Researcher: The target is a sulfotransferase domain-containing protein from Alphaproteobacteria.

Target sequence: MAIYRDPRPVTVSSYYHLKSHGKMNEAVVEDFTAKQLPIVCQWVAVRYILFSGIRYDESEQFWYEDARADPLAWHYRWIDFAGLQLPATEVEAAAAAAANDDFSFKYKPVDEHPGQSNETRAMDFEDAVSPELLKAANDILRQWLPPVLLAKIGV

Starting minibinder: MRERRRARRRFRRERKRNYRINRKAFDILKKQEGMDEELAEDLFDFLQKHYDKFFDLFDKILS

The predicted pose of the binder on its target:
């Protein structure tokens, strides 16, 4: 099974994560994103190539975004991939537990207090960032991400 | 129960394979881009954390 994640929110979230730990030298997220998002896209592309040598079927691709959007359908998909049949009540309980787990990314500080967690984790990336950052990030994806993965994200 | 144990073993293999590929691909790019070692490893740890959360969900249902 190959696991994928939209490179845009994970890169932006890594900026704020490292900043909250005192490990970020870039003053603005746009400069960090301009440097690192091309690298993260290439990392995804190399992984895609390596997995295509052993996994070339879309049914073996599992996206973080799908797990967030429909946890129940996502759980049925990997259970079927594993060759299991589980009671619907058990699958529903697992999906409900997954919905309560923190899959979120931080796209910006909530209250600008250093070292505090924030509540922006559930926001969609496209709604959470400036139009300028979104455009720059989308342009980077179009340049560096394999077309099949770009189409899945819908950029 | 026997099918769950088989699935759990397969899942552990997939988890190890995913980590190996993630690390190999990242190490290639770290070298190619001449990334600062501390930044590169902190970035990889952050990226890998979310893959680990995926595999943790599998463990919960198979336990």
């Amino acid at each position: 099974m190959a696991i994928y994640r939209d490179p845009r929110p994970v890169t932006v979230s890594s900026y704020y994560h490292l900043k909250s730990h005192g490990k970020m030298n870039e003053a603005v997220v746009e400069d960090f994103t301009a440097k690192q998002l091309p690298i993260v896209c290439q990392w995804v592309a190399v992984r895609y190539i390596l997995f295509s040598g052993i996994r070339y079927d879309e049914s073996e691709q599992f996206w973080y975004e799908d797990a967030r959007a429909d946890p129940l359908a996502w759980h049925y998909r990997w259970i079927d991939f594993a060759g299991l049949q589980l009671p619907a009540t058990e699958v529903e309980a697992a999906a409900a537990a997954a919905a309560n787990d923190d899959f979120s990314f931080k796209y910006k500080p909530v209250d600008e207090h250093p070292g505090q967690s924030n509540e922006t984790r559930a926001m969609d990336f496209e709604d959470a960032v400036s139009p300028e950052l979104l455009k720059a990030a989308n342009d980077i994806l179009r340049q560096w991400l394999p077309p099949v993965l770009l189409a899945k994200i819908g950029v | 129960m026997r099918e769950r144990r088989r699935a759990r073993r397969r899942f552990r293999r997939e988890r190890k394979r995913n980590y190996r590929i993630n690390r190999k691909a990242f190490d290639i790019l770290k070298k190619q881009e001449g990334m600062d070692e501390e930044l590169a490893e902190d970035l990889f740890d952050f990226l890998q954390k979310h893959y680990d959360k995926f595999f943790d969900l599998f463990d919960k249902i198979l336990s």

Modeller: All structures and binding effects here are computed, not measured.

Researcher: The first design makes binder substitutions A25K, K53E and F58L. A25 rests on target V46, K53 contacts target D102 and F103, and F58 meets target M1, W74 and W78. Does this enhance predicted binding?

Modeller: No, it reduces it greatly, so the starting design remains the reference. No reliable bound arrangement emerges. Crowding at 25, an acid near target D102 or lost aromatic packing could each contribute.

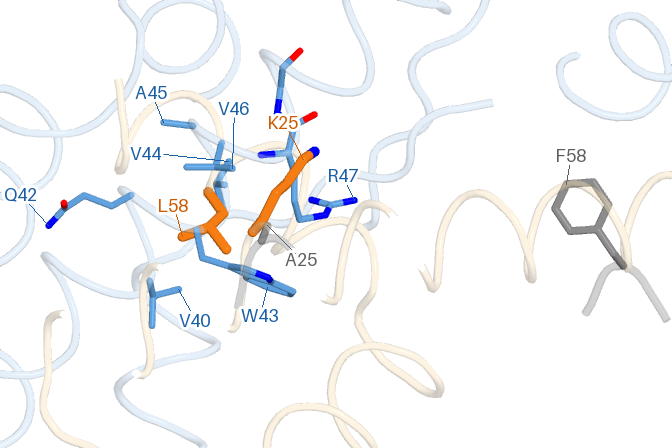
F58L and A25K, overlaid on the starting pose near target W43, V46 and R47, with old side chains gray, new ones orange and target residues blue. The close-ups each come from a single predicted structure, whose polar contacts are dashed; some don't hold up in repeat predictions, and the text doesn't count them.

Researcher: Next come R10Y, F44N and F46P. R10 hydrogen-bonds to target F81's backbone, F44 grazes target W43, and F46 covers target V10, S13, S14, H17 and F105. Is this predicted to be deleterious?

Modeller: Yes, and it is dropped. Y10 keeps packing but loses the hydrogen bond, N44 makes no lasting contact, and P46 reaches only target S14 and H17. Proline, which lacks a backbone NH, may also disturb the second helix.

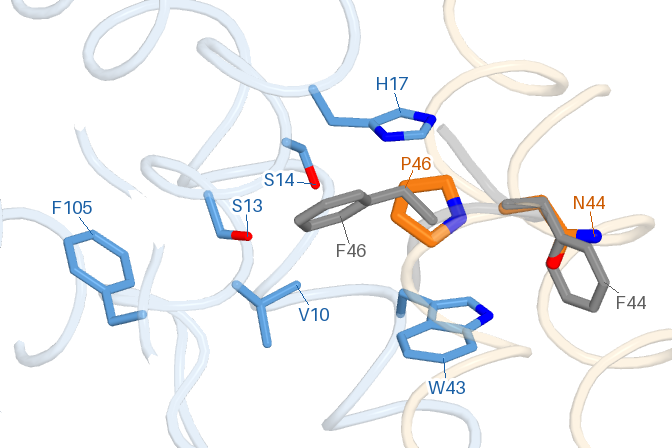
F46P and F44N near target S14, H17 and W43.

Researcher: What about E33Y with Y51F? E33 touches target I39, while Y51 lies against target I3, W43 and R47, hydrogen-bonding to R47 and I3's backbone. Is predicted binding lower or higher?

Modeller: Higher, and this becomes the reference. Y33 keeps target I39 and adds packing and a hydrogen bond with Q42. Binder F51 retains the packing without the hydroxyl, so those hydrogen bonds appear dispensable. Either substitution could supply the gain.

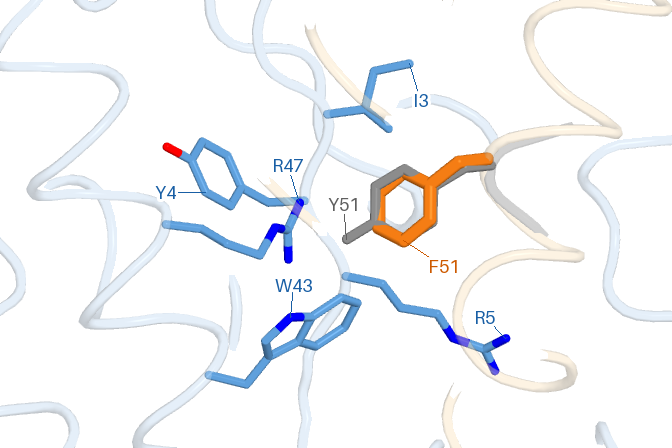
Y51F beside target I3, W43 and R47.

Researcher: Do L29V and F54V enhance predicted binding? L29 sits against target Q42 and W43, and F54 against target I3, Y64 and W74.

Modeller: No, it is unaltered, and the reference stays. V29 keeps its partners and adds target I39. V54 loses target Y64, and binder Y33 loses its hydrogen bond. Smaller hydrophobic residues seem to preserve enough packing.

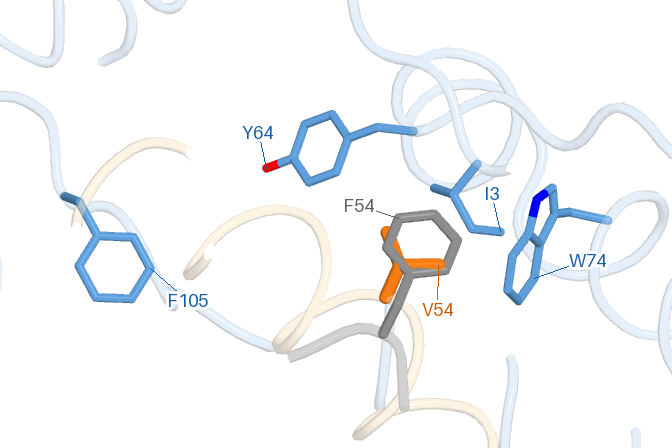
F54V among target I3, Y64 and W74.

Researcher: Consider R4M, D42Y and L57W. R4 forms a salt bridge with target E90, D42 forms one with target K23, and L57 touches target A98. Is the combination deleterious in the model?

Modeller: Yes, so it is not kept. W57 adds target F103 and a hydrogen bond to D101, but both original salt bridges disappear. Their loss may outweigh the additions, even though binder E38 now pairs with target K23.

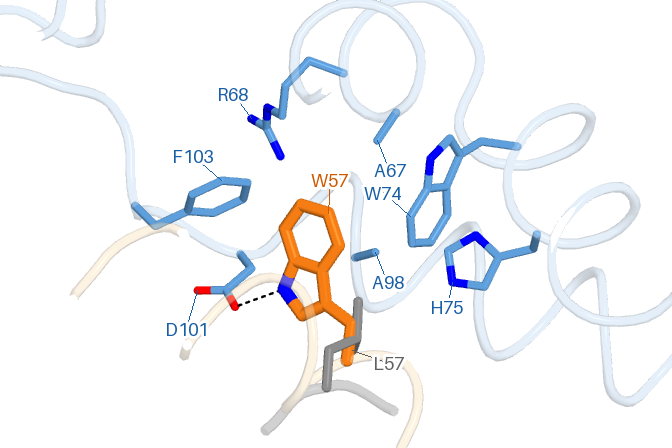
L57W near target A98, D101 and F103.

Researcher: F46Y and H50V alter a ring lying on target S13, S14 and H17, and a histidine hydrogen-bonded to target R5. Is predicted binding lower or higher?

Modeller: Neither; it is essentially the same, and the reference holds. Y46 keeps the packing and hydrogen-bonds to target S13. V50 touches target R5 and Y64 but cannot make histidine's bond. The gain and loss may cancel, or both may matter little.

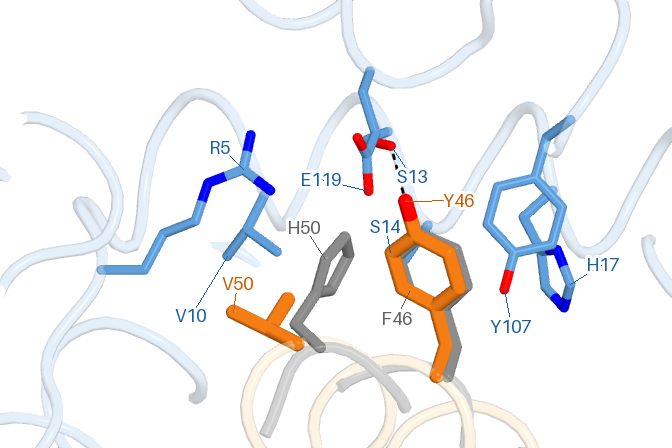
F46Y and H50V near target R5, S13, S14 and H17.

Researcher: Now F46Y comes with H50L and E14W. Binder E14 hydrogen-bonds to target Y56 and M1's backbone. Does this enhance modelled binding?

Modeller: No, binding is predicted to be unaltered, so nothing carries forward. W14 trades those bonds for packing across target M1, F81 and A82. Y46 again bonds to target S13, and L50 shifts to target V10. Position 50 appears not to need histidine.

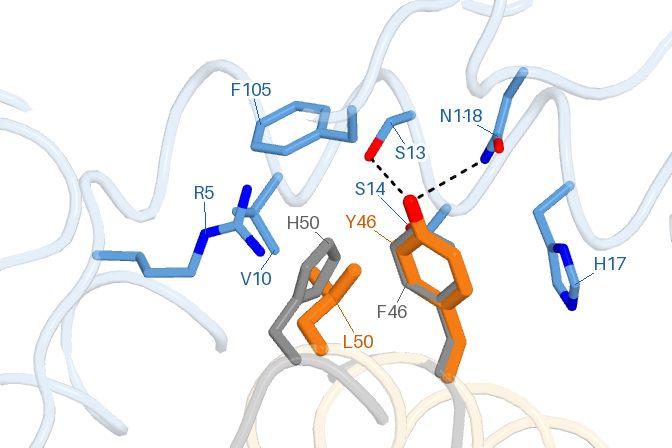
F46Y and H50L near target V10, S13 and H17.

Researcher: Is E14D with F55M predicted to be deleterious? It shortens that hydrogen-bonding glutamate and replaces a ring resting on target I3.

Modeller: No, it is neutral, and the reference is unchanged. D14 touches target M1 without either hydrogen bond, again suggesting that these are expendable. M55 still meets target I3, which a flexible hydrophobic chain apparently covers adequately.

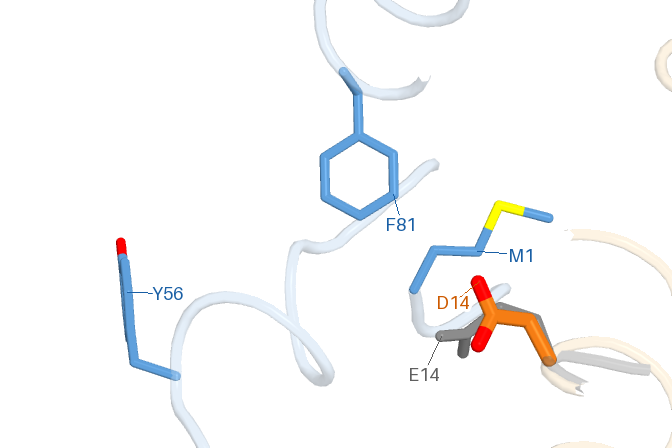
E14D beside target M1, Y56 and F81.

Researcher: Take F11Y, F26I and F44M. F11 nestles among target M1, W78, F81 and A82, F26 leans on target W43, and F44 only brushes it. Is predicted binding lower or higher?

Modeller: Much lower, so the design is set aside. Y11 retains only target W78, while I26 and M44 keep their predecessors' contacts. An awkward hydroxyl at 11, or poorer helix packing without the other rings, could contribute, but the contacts don't settle it.

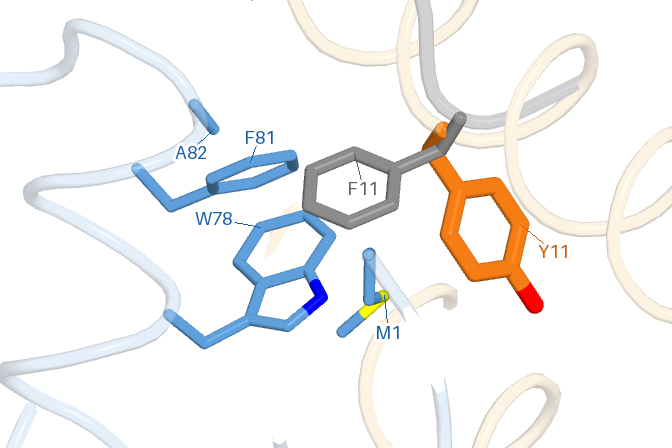
F11Y near target M1, W78, F81 and A82.

Researcher: F11L changes that same ring, alongside R17W. R17 touches target I54 and hydrogen-bonds to target Y56. Does the pair enhance predicted binding?

Modeller: No, it is about the same, and the reference stands. L11 has no persistent target contact, and W17 keeps only target I54. Losing F11's contacts is therefore unlikely to explain the previous design's large drop by itself.

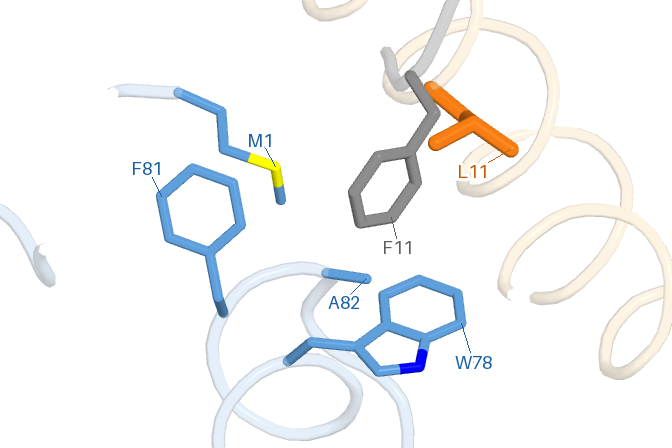
F11L near target M1, W78, F81 and A82.

Researcher: Are R10K, L57H and I61V deleterious in the prediction? R10 packs and hydrogen-bonds at target F81, L57 touches target A98, and I61 meets target W78 and A94.

Modeller: No; they are predicted to be advantageous, and all enter the reference. H57 hydrogen-bonds to target H75 and D102 while fitting against A94, A98 and F103. K10 lies on target F81 and A82, V61 keeps its partners, and binder K60 gains a salt bridge to target D102. Histidine's compact polar ring plausibly suits this mixed surface, though its contribution isn't isolated.

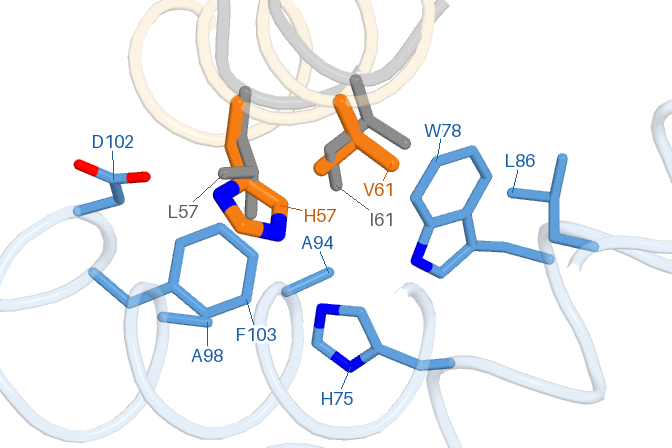
L57H and I61V near target H75, W78, A94 and D102.

Researcher: F51E and K60N replace the binder's ring against target I3, W43 and R47, and the lysine paired with target D102. Is predicted binding lower or higher?

Modeller: Neither, so the reference remains. E51 loses target W43 but forms a salt bridge with R47, while N60 makes no stable contact. The new charge pair may compensate for the losses.

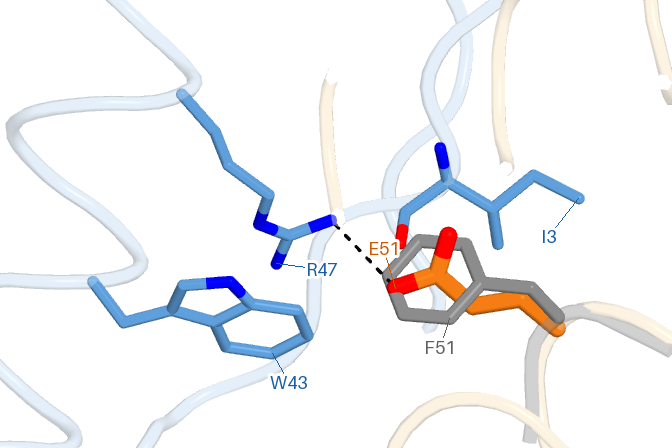
F51E beside target I3, W43 and R47.

Researcher: Do L47W and L62F enhance predicted binding? L47 sits among target V10, V40 and W43, and L62 against target W78.

Modeller: No, they reduce it and are dropped. W47 keeps its neighbours and hydrogen-bonds to target S14, while F62 leaves target W78 for I79, A82 and L84. Binder M35 also loses target I39, so the extra bulk may be shifting the fit.

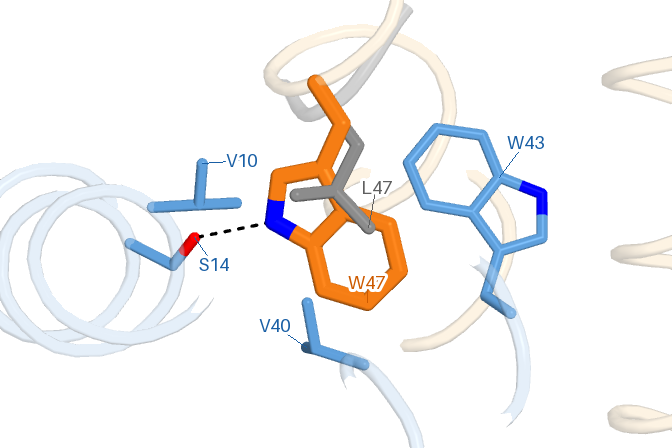
L47W among target V10, S14, V40 and W43.

Researcher: Is F51K with F54L predicted to be deleterious? Binder F51 lies on target I3, W43 and R47, and F54 now touches target I3, Y64 and F103.

Modeller: Yes, severely, and the reference stays. K51 loses target W43 and brings positive charge close to R47. L54 exchanges target Y64 for W74. Since glutamate at 51 and valine at 54 are tolerated in other combinations, charge repulsion is the likelier cause.

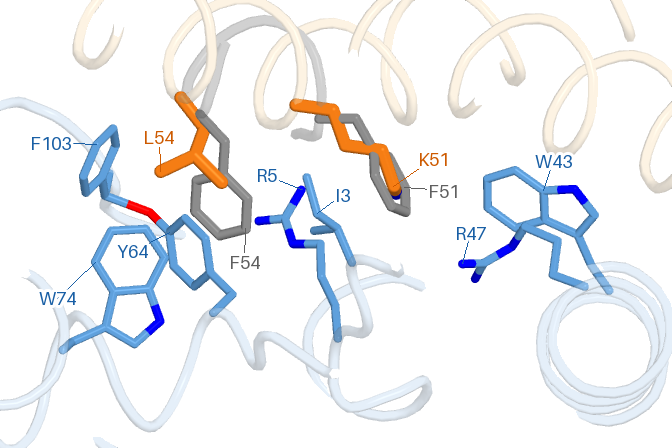
F54L and F51K near target I3, R47, Y64 and W74.

Researcher: What of E14I, H57F and F58Y? E14 hydrogen-bonds to target M1 and Y56, H57 to target H75 and D102, and F58 contacts target M1, W74 and W78. Is predicted binding lower or higher?

Modeller: Lower, so none is adopted. I14 and F57 still pack but lose their hydrogen bonds, and Y58 gives up target M1 while bonding to H75. Because other substitutions at 14 are tolerated, losing H57's polar contacts is a plausible cause, though Y58 may contribute.

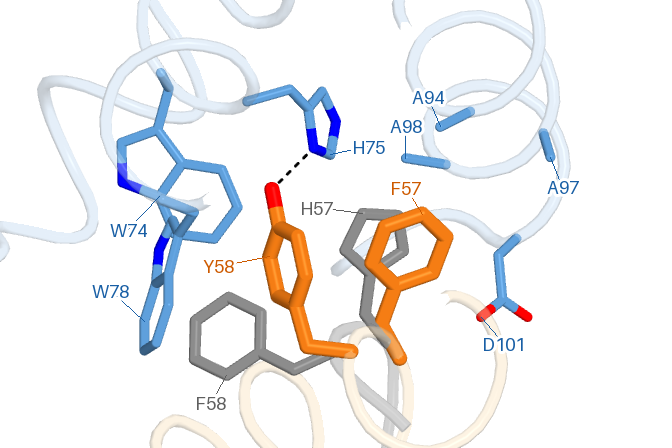
H57F and F58Y near target W74, H75, W78 and A98.

Researcher: Do F11H and L43W enhance predicted binding? F11 contacts target M1, W78, F81 and A82, whereas L43 only skims target S14, L18, F32, Q36 and V40.

Modeller: No, it is unaltered, and the reference holds. H11 keeps only target W78, with a hydrogen bond. The binder's new W43 bonds to target S14 and fills in against L18, Q36 and V40. Binder L47 loses target V10 and V40, however, so the tryptophan may merely redistribute the packing.

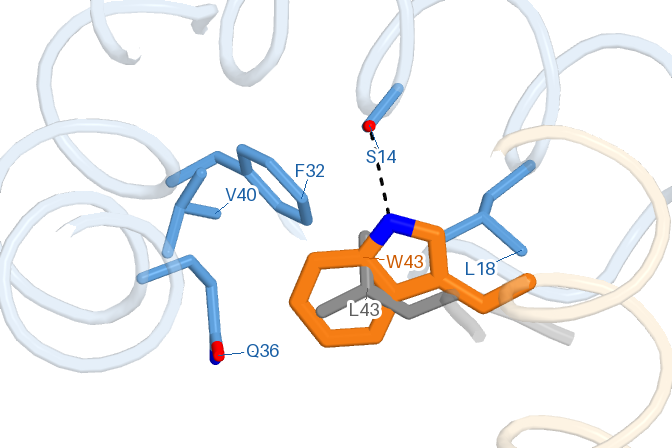
L43W among target S14, L18, Q36 and V40.

Researcher: Which design is best overall?

Modeller: The one carrying R10K, E33Y, Y51F, L57H and I61V. It is predicted to bind far better than the start, with a confidently modelled interface.

Its sequence: MRERRRARRKFRRERKRNYRINRKAFDILKKQYGMDEELAEDLFDFLQKHFDKFFDHFDKVLS

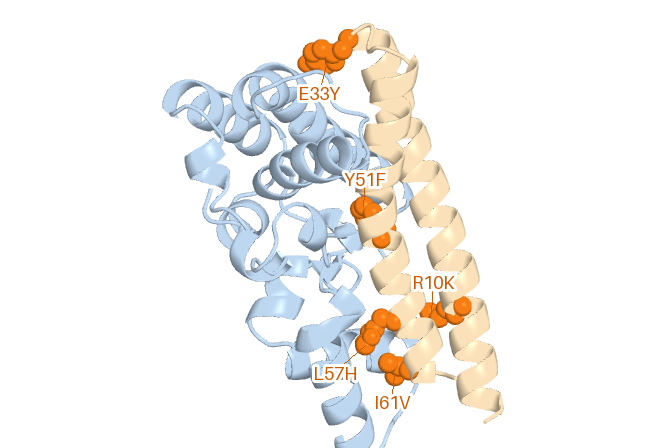
The final complex, with the target pale blue, the binder pale orange and side chains that differ from the start as orange spheres.

Researcher: What does this target want from a binder?

Modeller: The predictions favor a broad hydrophobic face on two helices, with well-placed polar partners. Binder I21, A25, F26, L29 and L47 cover the region around target W43, V46 and R47, where binder N22 adds hydrogen bonds. Binder F46 lies against target H17, hydrophobic residues at 54 and 55 cover target I3, and F58, V61 and L62 gather around target W78.

The favored designs place tyrosine at 33 beside target Q42, phenylalanine at 51 beside target R47, and histidine at 57 between target H75 and D102. They retain binder R4 and D42 opposite target E90 and K23. Positions 11, 14 and 50 appear more forgiving.

The predictions argue against positive charge at 51, proline at 46, large aromatics at 57, and enlarging 47 and 62 together. They also disfavor the combinations A25K, K53E, F58L and F11Y, F26I, F44M. Since substitutions always come in groups, each single-position preference remains an inference.